The target is a bacterial DUF3347 domain-containing protein.

Target sequence: MKTIKIYVPLSFILGLIFTSCQTKTQAPKVKEAEPEVAIIEEISPKLTDVNAVFKSQITEVYQAYNQLKDALVASDSALAVIGANAVLTNLNKVDMGLLTQPEAHQVWMTEKPLLAKTLNELIKSTTLESQRALFLQISNNMINLIENFGTSEKVMVQFCPMADDFKGGFWLSKDSAIKNPYFGSKMMTCGSTKKIVNP

Starting nanobody, numbered sequentially along the chain: EVQLVESGGGLVQAGGSLRLSCAASGFISSDYIMTWYRQAPGKEREWVAAILAKGRTSYADSVKGRFTISRDNSKNTVYLQMNSLKPEDTAVYYCNVGRFIGSSYEPLYWGQGTQVTVSS

A model of the two together, with the target as the first chain:
């Protein structure tokens, strides 16, 4: 039997310091260990010095992605097609000519064609089941974009270990509340935030 | 028609352990999934752990390493062993049986719940 993979392998991180409310008590702390509560890693985008206009364009792709995600949370296959079209439209507006770093160019040249292909497949899909399968791949590619380039917003990387035949499925969200796009109302709260990508 | 009865809840000190049971009457399916959920006062129901008929398991991050789900098919019973309990584990714990129809999960039956209270 395969054990369930926690998709945030503790990476042994971190964090931390959500110690916000310890103000009176005590003894600050740090962290932990005993509690095997998953630590929510906060990261900055991997690529620094990204052109501000490019980052704004990525932010618009991400905002459209949230429309697609929310359609799947609502189990609305027609709205998912509309959301996927919005993502593709914004993806095509991104000006890679604003990238000056070779690594940034490589990330874009890798992820954009994969996103475009999978988004076009989703747009042609008529069933919620196929849309959610494609959304899993779209989410993985979006996570790579966001972790490399960032957006103007704090972005949460969320995960449900029951998705994809218990292999798990990731998605991005602007909200800490878990609203599951793979199951919708059938399992709305399956998930947790694994990572936060800061602006 | 299947009925699910949870038992094993109670009051326990932080750091302690409890073992919940969920017994199903008359339920037999090779493709079912048994799931534990919990609901603290004023909060939404939260998924906790799941086990497939073939024994593969899945856990919420908040309980992984502390909770273990298991099943005894001869008794139509699933268990949740809860160790290293924390006050935030205080909730009513619900057993659910469901199945995938295609890629869609269908929750078929719910138990009435058992209270777990963890004092600090």
């Amino acid at each position: 039997m395969k054990t369930i993979k926690i998709y945030v392998p503790l990476s042994f991180i971190l964090g931390l310091i959500f110690t916000s409310c310890q103000t009176k008590t005590q003894a600050p702390k740090v962290k932990e260990a005993e509690p095997e509560v998953a630590i929510i890693e906060e990261i900055s985008p991997k690529l620094t010095d990204v052109n501000a206009v490019f980052k704004s364009q990525i932010t618009e792709v991400y905002q459209a992605y949230n429309q697609l995600k929310d359609a799947l949370v609502a189990s609305d296959s027609a709205l998912a097609v509309i959301g996927a079209n919005a993502v593709l439209t914004n993806l095509n507006k991104v000006d890679m000519g604003l990238l000056t770093q070779p690594e940034a160019h490589q990330v874009w040249m890798t992820e954009k064609p994969l996103l475009a292909k999978t988004l076009n497949e989703l747009i042609k899909s008529t069933t919620l089941e196929s849309q959610r399968a494609l959304f899993l791949q779209i989410s993985n590619n979006m996570i790579n974009l966001i972790e490399n380039f960032g957006t103007s917003e704090k972005v949460m990387v969320q995960f449900c270990p029951m998705a994809d035949d218990f292999k798990g499925g990731f998605w991005l969200s602007k909200d800490s509340a878990i609203k599951n796009p793979y199951f919708g109302s059938k399992m709305m709260t399956c998930g947790s935030t694994k990572k936060i990508v800061n602006p | 028609e299947v009925q699910l009865v949870e038992s094993g809840g109670g009051l326990v000190q932080a750091g302690g352990s409890l073992r919940l049971s969920c017994a199903a009457s008359g339920f037999i399916s090779s493709d079912y999934i048994m799931t534990w959920y919990r609901q603290a006062p004023g909060k939404e129901r939260e998924w906790v752990a799941a086990i497939l008929a073939k024994g593969r398991t899945s856990y919420a991050d908040s309980v992984k390493g502390r909770f273990t789900i298991s099943r005894d098919n001869s008794k139509n019973t699933v268990y949740l062993q809860m160790n290293s309990l924390k006050p935030e584990d205080t909730a009513v714990y619900y057993c659910n049986v469901g199945r995938f129809i295609g890629s869609s999960y269908e929750p078929l039956y719910w138990g009435q719940g058992t209270q777990v209270t963890v004092s600090s």

Nothing here was measured: the structures are models, and each effect on binding is a computed judgement drawn from how a structure prediction model rated the interface.

## Trial 1: K54→D and F100→Y

K54, in CDR2, made no steady contact with the target. F100, in CDR3, lay against the target's F166 and F183. The double variant's affinity was predicted to rise plainly above the starting design's, so both mutations were carried forward. D54 still touched nothing steadily, but the side chain of Y100 hydrogen-bonded to the target's backbone at M162 and F166 and rested on M162 and D165. The pose also shifted. The tyrosine hydroxyl probably helped by adding polar contacts, though the trial did not separate the two mutations.

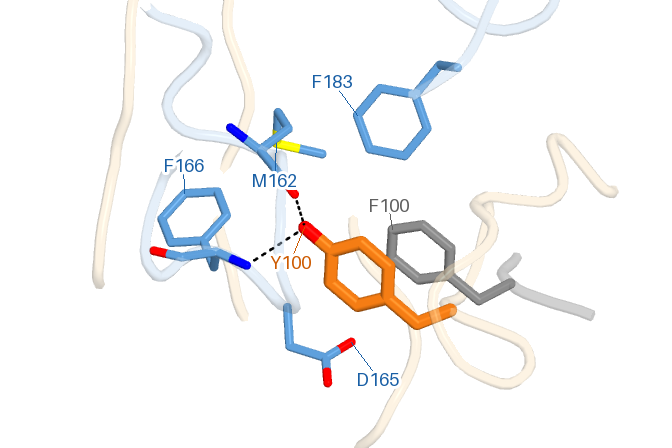
F100→Y with the target's M162, D165, F166 and F183; the old side chain is gray, the new one orange and the target's residues blue. Dashes in these pictures mark polar contacts in a single prediction; the discussion ignores those that don't recur across predictions.

## Trial 2: S58→A and S103→V

S58, in CDR2, touched the target's P161, and S103, in CDR3, hydrogen-bonded through its backbone to E129. Consider the two mutations together: they were predicted to leave binding about where it was, and the best design so far stayed in place. A58 kept P161 and added F166, while V103 touched E129 without the backbone hydrogen bond. The small apolar gain and the lost hydrogen bond probably offset each other.

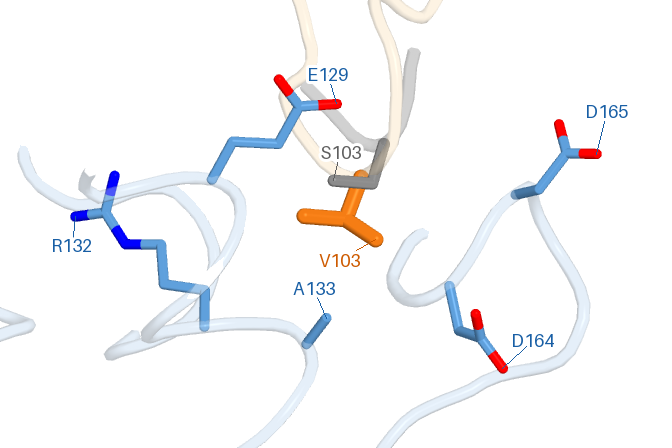
S103→V with the target's E129, R132, A133, D164 and D165.

## Trial 3: L52→S and S103→V

L52, in CDR2, sat on the target's F166, and S103 again held E129 through its backbone. Bearing both substitutions, the binder was predicted to bind far more strongly, and both were carried forward. S52 still met F166. V103 now reached R132, A133 and D164, with a backbone-to-backbone hydrogen bond to D164, and the side chain of R56 gained a hydrogen bond to the backbone of D165. Since S103→V had made no difference beside S58→A, the gain probably depended on L52→S, alone or in combination.

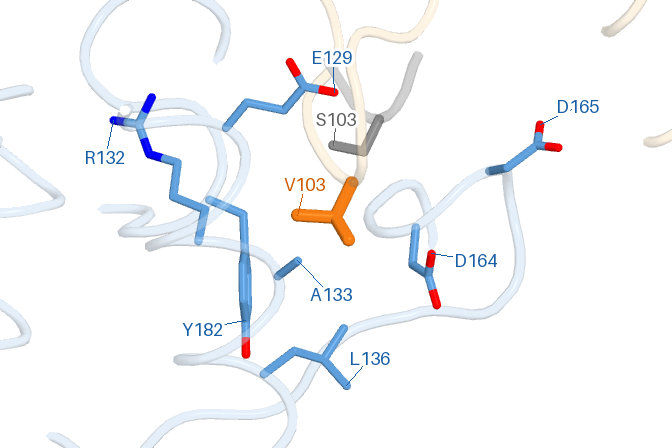
S103→V with the target's E129, R132, A133, L136, D164, D165 and Y182.

## Trial 4: A53→S and S58→A

A53, in CDR2, had no steady contact, and S58 touched the target's F166. The variant's affinity was predicted to stay roughly level with that of the best design so far, which was kept. S53 found no partner either. A58 held F166 and added P161, a contact probably too small to matter much.

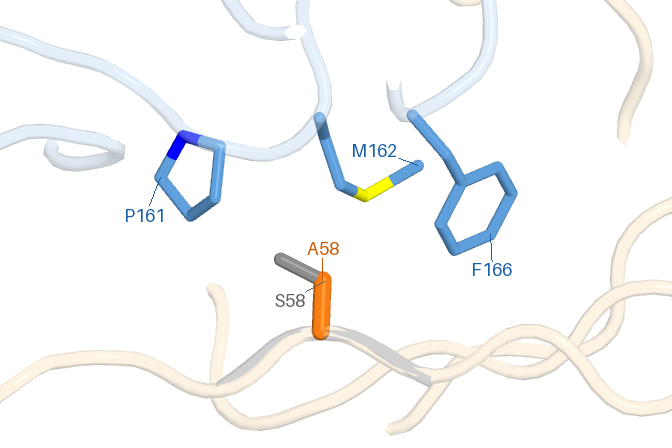
S58→A with the target's P161, M162 and F166, the old binder laid onto the new pose.

## Trial 5: I33→T, I101→V and V103→T

I33, in CDR1, covered the target's F166; I101, in CDR3, leaned on E129; and V103 touched R132, A133 and D164 while pairing with D164 through the backbone. Consider this trio, which was predicted to worsen binding severely and was dropped. T33 kept F166, but V101 only grazed E129, and T103 lost R132 and A133, its backbone now bonding to E129. The pose shifted, and S104 lost its hydrogen bond to the backbone of Y182. Reduced apolar contact is a likely cause, though no single mutation can be blamed.

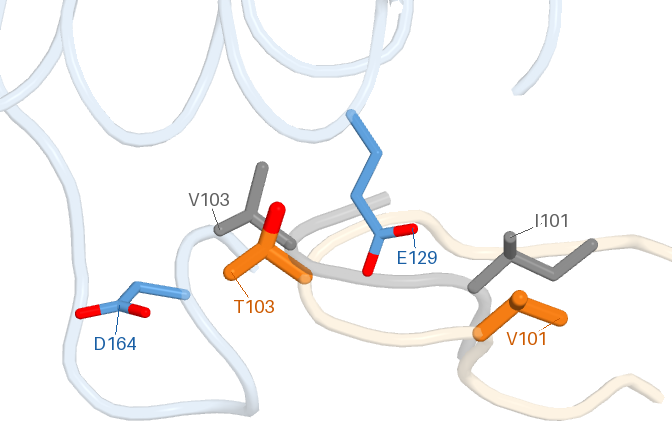
V103→T and I101→V with the target's E129 and D164, the old binder laid onto the new pose.

## Trial 6: Y100→N and S104→R

The side chain of Y100 hydrogen-bonded to the backbone of the target's M162, and its ring lay on M162, D165 and F166. S104, also in CDR3, hydrogen-bonded through its side chain to the backbone of Y182 and touched F183. Bearing both substitutions, the binder was predicted to bind far less strongly, and neither was kept. The model could not place this variant reliably, so its new contacts cannot be read. Asparagine has no aromatic ring, and arginine brings bulk and charge; either change may have hurt.

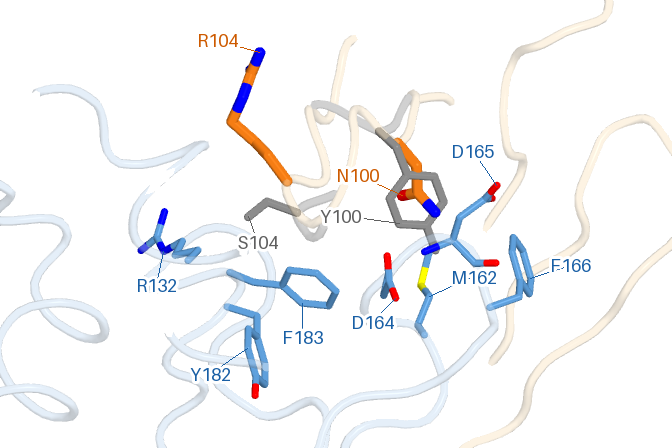
Y100→N and S104→R with the target's R132, M162, D164, D165, F166, Y182 and F183, the variant laid onto the earlier design's pose.

## Trial 7: S52→M, Y100→H and P107→D

S52 touched the target's F166, Y100 held M162, D165 and F166 as before, and P107, in CDR3, rested on K186. The triple variant's affinity was predicted to sink far below that of the best design so far, which stood. Again the modelled pose was too uncertain to interpret. An acid near K186 looks favorable on charge alone, so the trouble probably lay with the other changes or with losing the proline.

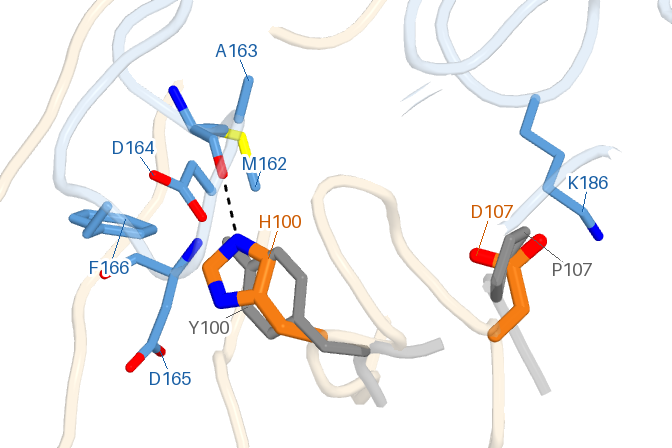
Y100→H and P107→D with the target's M162, A163, D164, D165, F166 and K186.

## Trial 8: I51→R, Y100→F and V103→F

I51, in CDR2, merely grazed the target's F166. Y100 and V103 held the contacts already described. Consider the three together: they were predicted to weaken binding greatly, and none was retained. R51 still only grazed F166. F100 kept M162, D165 and F166 and added F183, but lost the side-chain hydrogen bond. F103 spread to L136 and Y182 without the backbone pairing to D164, and S104 lost its bond to Y182. The extra aromatic contact probably did not repay the lost hydrogen bonds.

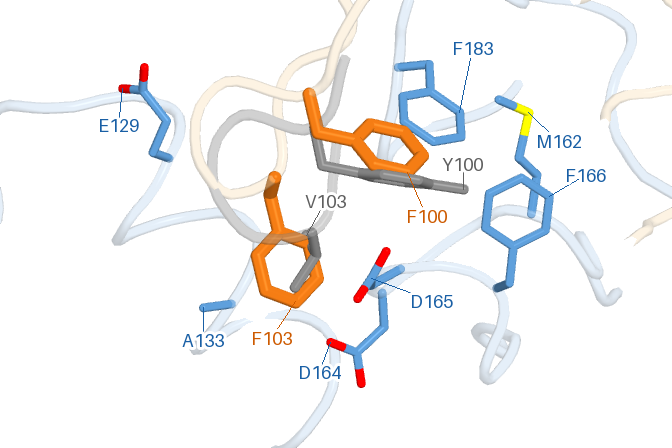
V103→F and Y100→F with the target's E129, A133, M162, D164, D165, F166 and F183.

## Trial 9: S30→D, A53→S and S58→A

Neither S30, in CDR1, nor A53 had a steady partner, while S58 touched the target's F166. Bearing these three substitutions, the binder was predicted to bind plainly more strongly, and all were carried forward. D30 and S53 still made no steady contact; A58 met P161, M162 and F166. Because A53→S and S58→A had changed little on this same background, S30→D seems to have made the difference. The contacts do not show how.

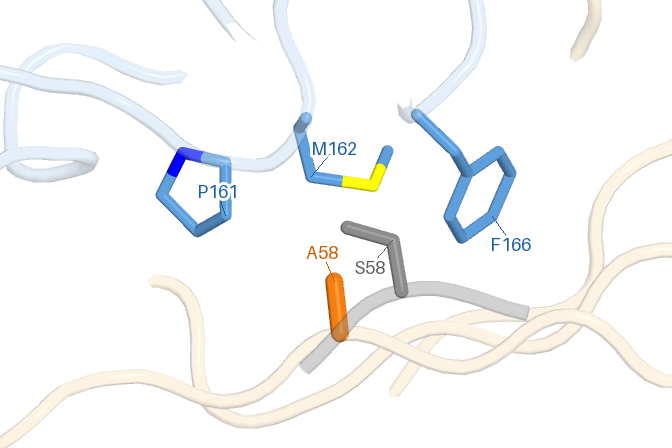
S58→A with the target's P161, M162 and F166.

## Trial 10: R56→Y and A58→M

R56, in CDR2, formed a salt bridge with the target's D165, hydrogen-bonded to its backbone and lay on F166. A58 touched P161, M162 and F166. The variant's affinity was predicted to fall far below that of the best design so far, which was kept. Y56 only brushed F166, and M58 lost M162. The pose shifted, and W47 gave up its backbone hydrogen bond to T189. Losing arginine's positive charge opposite D165 was probably costly.

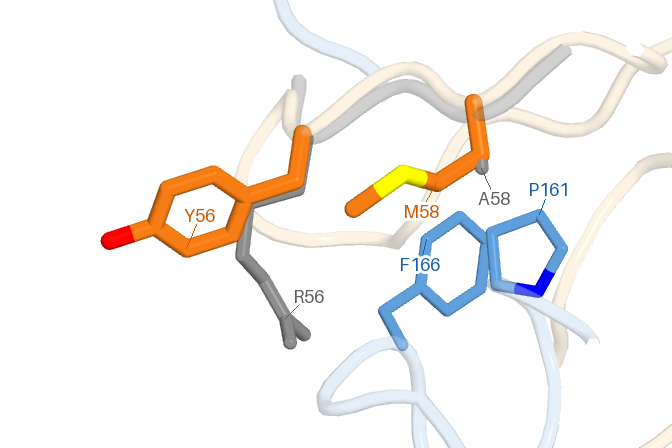
A58→M and R56→Y with the target's P161 and F166, the old binder laid onto the new pose.

## Trial 11: S52→A and Y100→N

S52 touched the target's F166, and Y100 still bridged M162, D165 and F166. Consider this pair, which was predicted to damage binding badly and was set aside. A52 kept F166. N100 hydrogen-bonded to D165 but no longer reached M162 or F166, probably because it is smaller and lacks the ring.

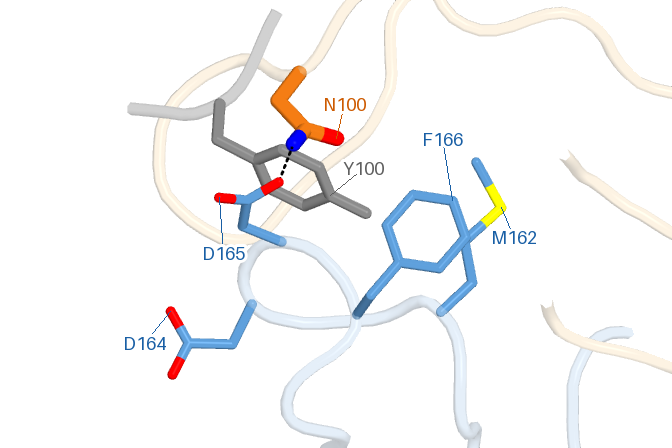
Y100→N with the target's M162, D164, D165 and F166.

## Trial 12: I33→Y, I51→N and S104→F

I33 covered the target's F166, I51 grazed it, and S104 bonded to the backbone of Y182 and touched F183. Bearing these substitutions, the binder was predicted to bind far less strongly, so the best design so far remained. Y33 kept F166 and gained a hydrogen bond to D165, while N51 still only grazed F166. F104 moved to L128, E129 and R132, and V103 lost R132 and A133. Phenylalanine is bulkier than serine and cannot replace its hydrogen bond, a likely part of the problem.

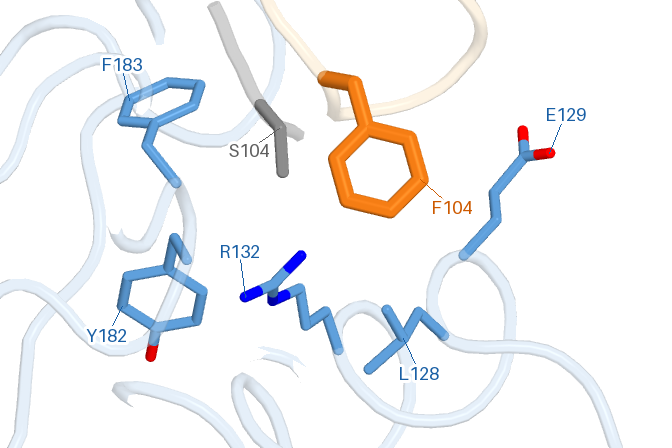
S104→F with the target's L128, E129, R132, Y182 and F183.

## Trial 13: R56→V, Y100→M and E106→D

R56 was paired with the target's D165, Y100 held M162, D165 and F166, and E106, in CDR3, formed a salt bridge with K186. The variant's affinity was predicted to drop far below that of the best design so far, and the mutations were discarded. The pose changed. V56 touched P161 and F166, M100 touched M162, F166 and F183 without a hydrogen bond, and D106 had no steady contact. The loss of both salt bridges probably contributed.

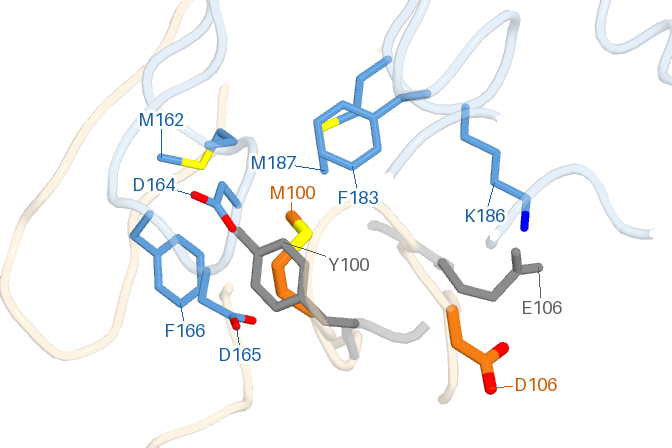
Y100→M and E106→D with the target's M162, D164, D165, F166, F183, K186 and M187.

## Trial 14: Y59→W, Y100→I and E106→F

Y59, in CDR2, skimmed the target's P161; Y100 and E106 made the contacts just described. Consider the three mutations together: they were predicted to worsen binding severely and went no further. W59 turned to E36, I100 met M162, F166 and F183 without a hydrogen bond, and F106 touched nothing steadily. The pose shifted. Uncharged phenylalanine cannot form the salt bridge to K186, which probably mattered.

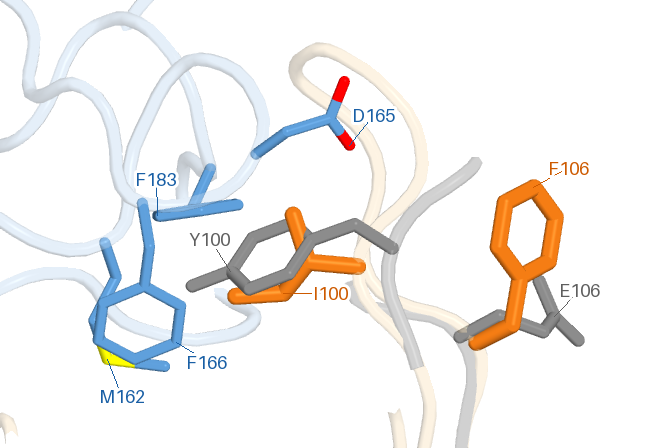
Y100→I and E106→F with the target's M162, D165, F166 and F183, the old binder laid onto the new pose.

## Trial 15: I33→W, Y100→H and V103→Q

I33 sat on the target's F166, Y100 on M162, D165 and F166, and V103 on R132, A133 and D164. Bearing all three substitutions, the binder was predicted to bind far less strongly, and the best design so far was unchanged. W33 spread across M162, D165, F166 and F183, but H100 only grazed D165. Q103 hydrogen-bonded to D164 and touched E129 and A133. The pose shifted, and S104 lost its bond to Y182. The larger tryptophan surface probably could not make up for the contacts lost elsewhere.

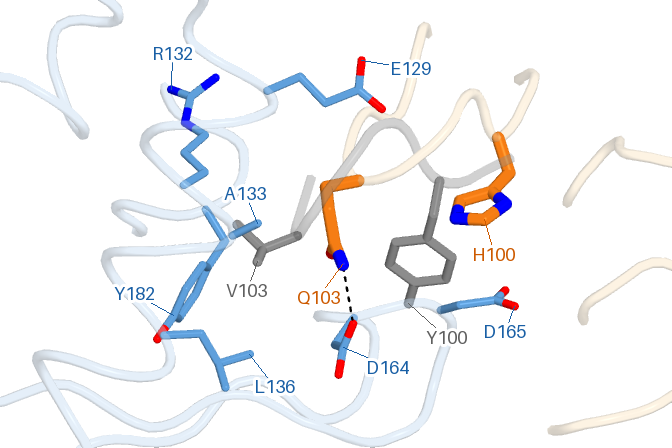
V103→Q and Y100→H with the target's E129, R132, A133, L136, D164, D165 and Y182.

## Trial 16: A58→M, Y100→I and S104→Q

A58 touched the target's P161, M162 and F166, Y100 held its usual place, and S104 bonded to the backbone of Y182. The variant's affinity was predicted to sink far below that of the best design so far, and none of the mutations was adopted. The model gave no dependable pose, so the contacts cannot explain the loss. Added bulk at 58 and 104 is one possible cause.

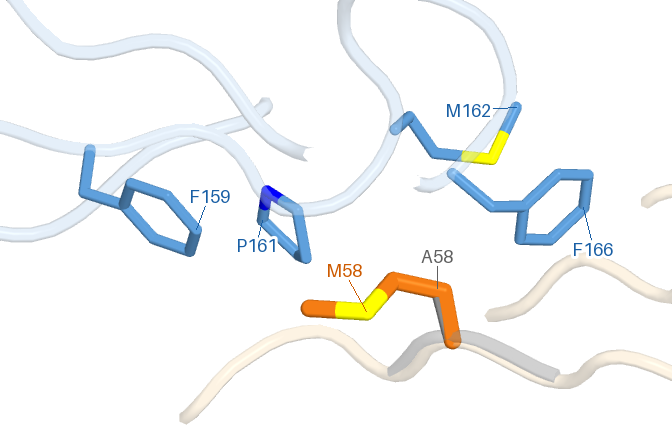
A58→M with the target's F159, P161, M162 and F166, the variant laid onto the earlier design's pose.

## The best design

The design from trial 9 finished as the best, predicted to bind far more strongly than the start. It carries S30→D, L52→S, A53→S, K54→D, S58→A, F100→Y and S103→V.

Final sequence: EVQLVESGGGLVQAGGSLRLSCAASGFISDDYIMTWYRQAPGKEREWVAAISSDGRTAYADSVKGRFTISRDNSKNTVYLQMNSLKPEDTAVYYCNVGRYIGVSYEPLYWGQGTQVTVSS

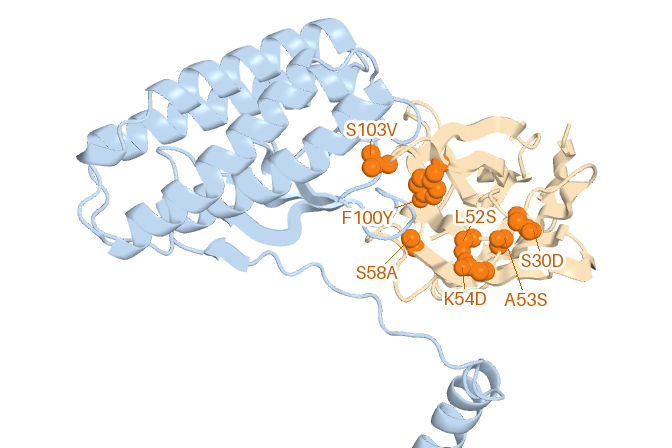
The whole final complex, with the target pale blue, the binder pale orange and the side chains that differ from the start shown as orange spheres.

## What this target wants from a binder

The predictions favor tyrosine at 100, where a ring covers the target's M162 and F166 and a hydroxyl reaches the backbone of M162. Asparagine, histidine, phenylalanine, methionine and isoleucine all appeared in much weaker variants, though always with other mutations.

Charge should match across the interface: arginine at 56 faces D165, and glutamate at 106 faces K186. Shortening that glutamate to aspartate lost the contact. D61, never varied, pairs with K194.

Beside these, the predictions favor modest side chains: valine at 103 against R132, A133 and D164, and serine at 104 for the backbone of Y182. Isoleucine at 33 suits F166; smaller or larger replacements came only in losing combinations. Serine at 52 accompanied the largest gain, and alanine at 58 was tolerated, while methionine at either position appeared only in failures. Aspartate at 30 seems helpful for reasons the contacts do not reveal.

What to avoid is trading these hydrogen bonds and salt bridges for extra bulk or grease. Since most mutations were tested in groups, the blame at any single position remains provisional.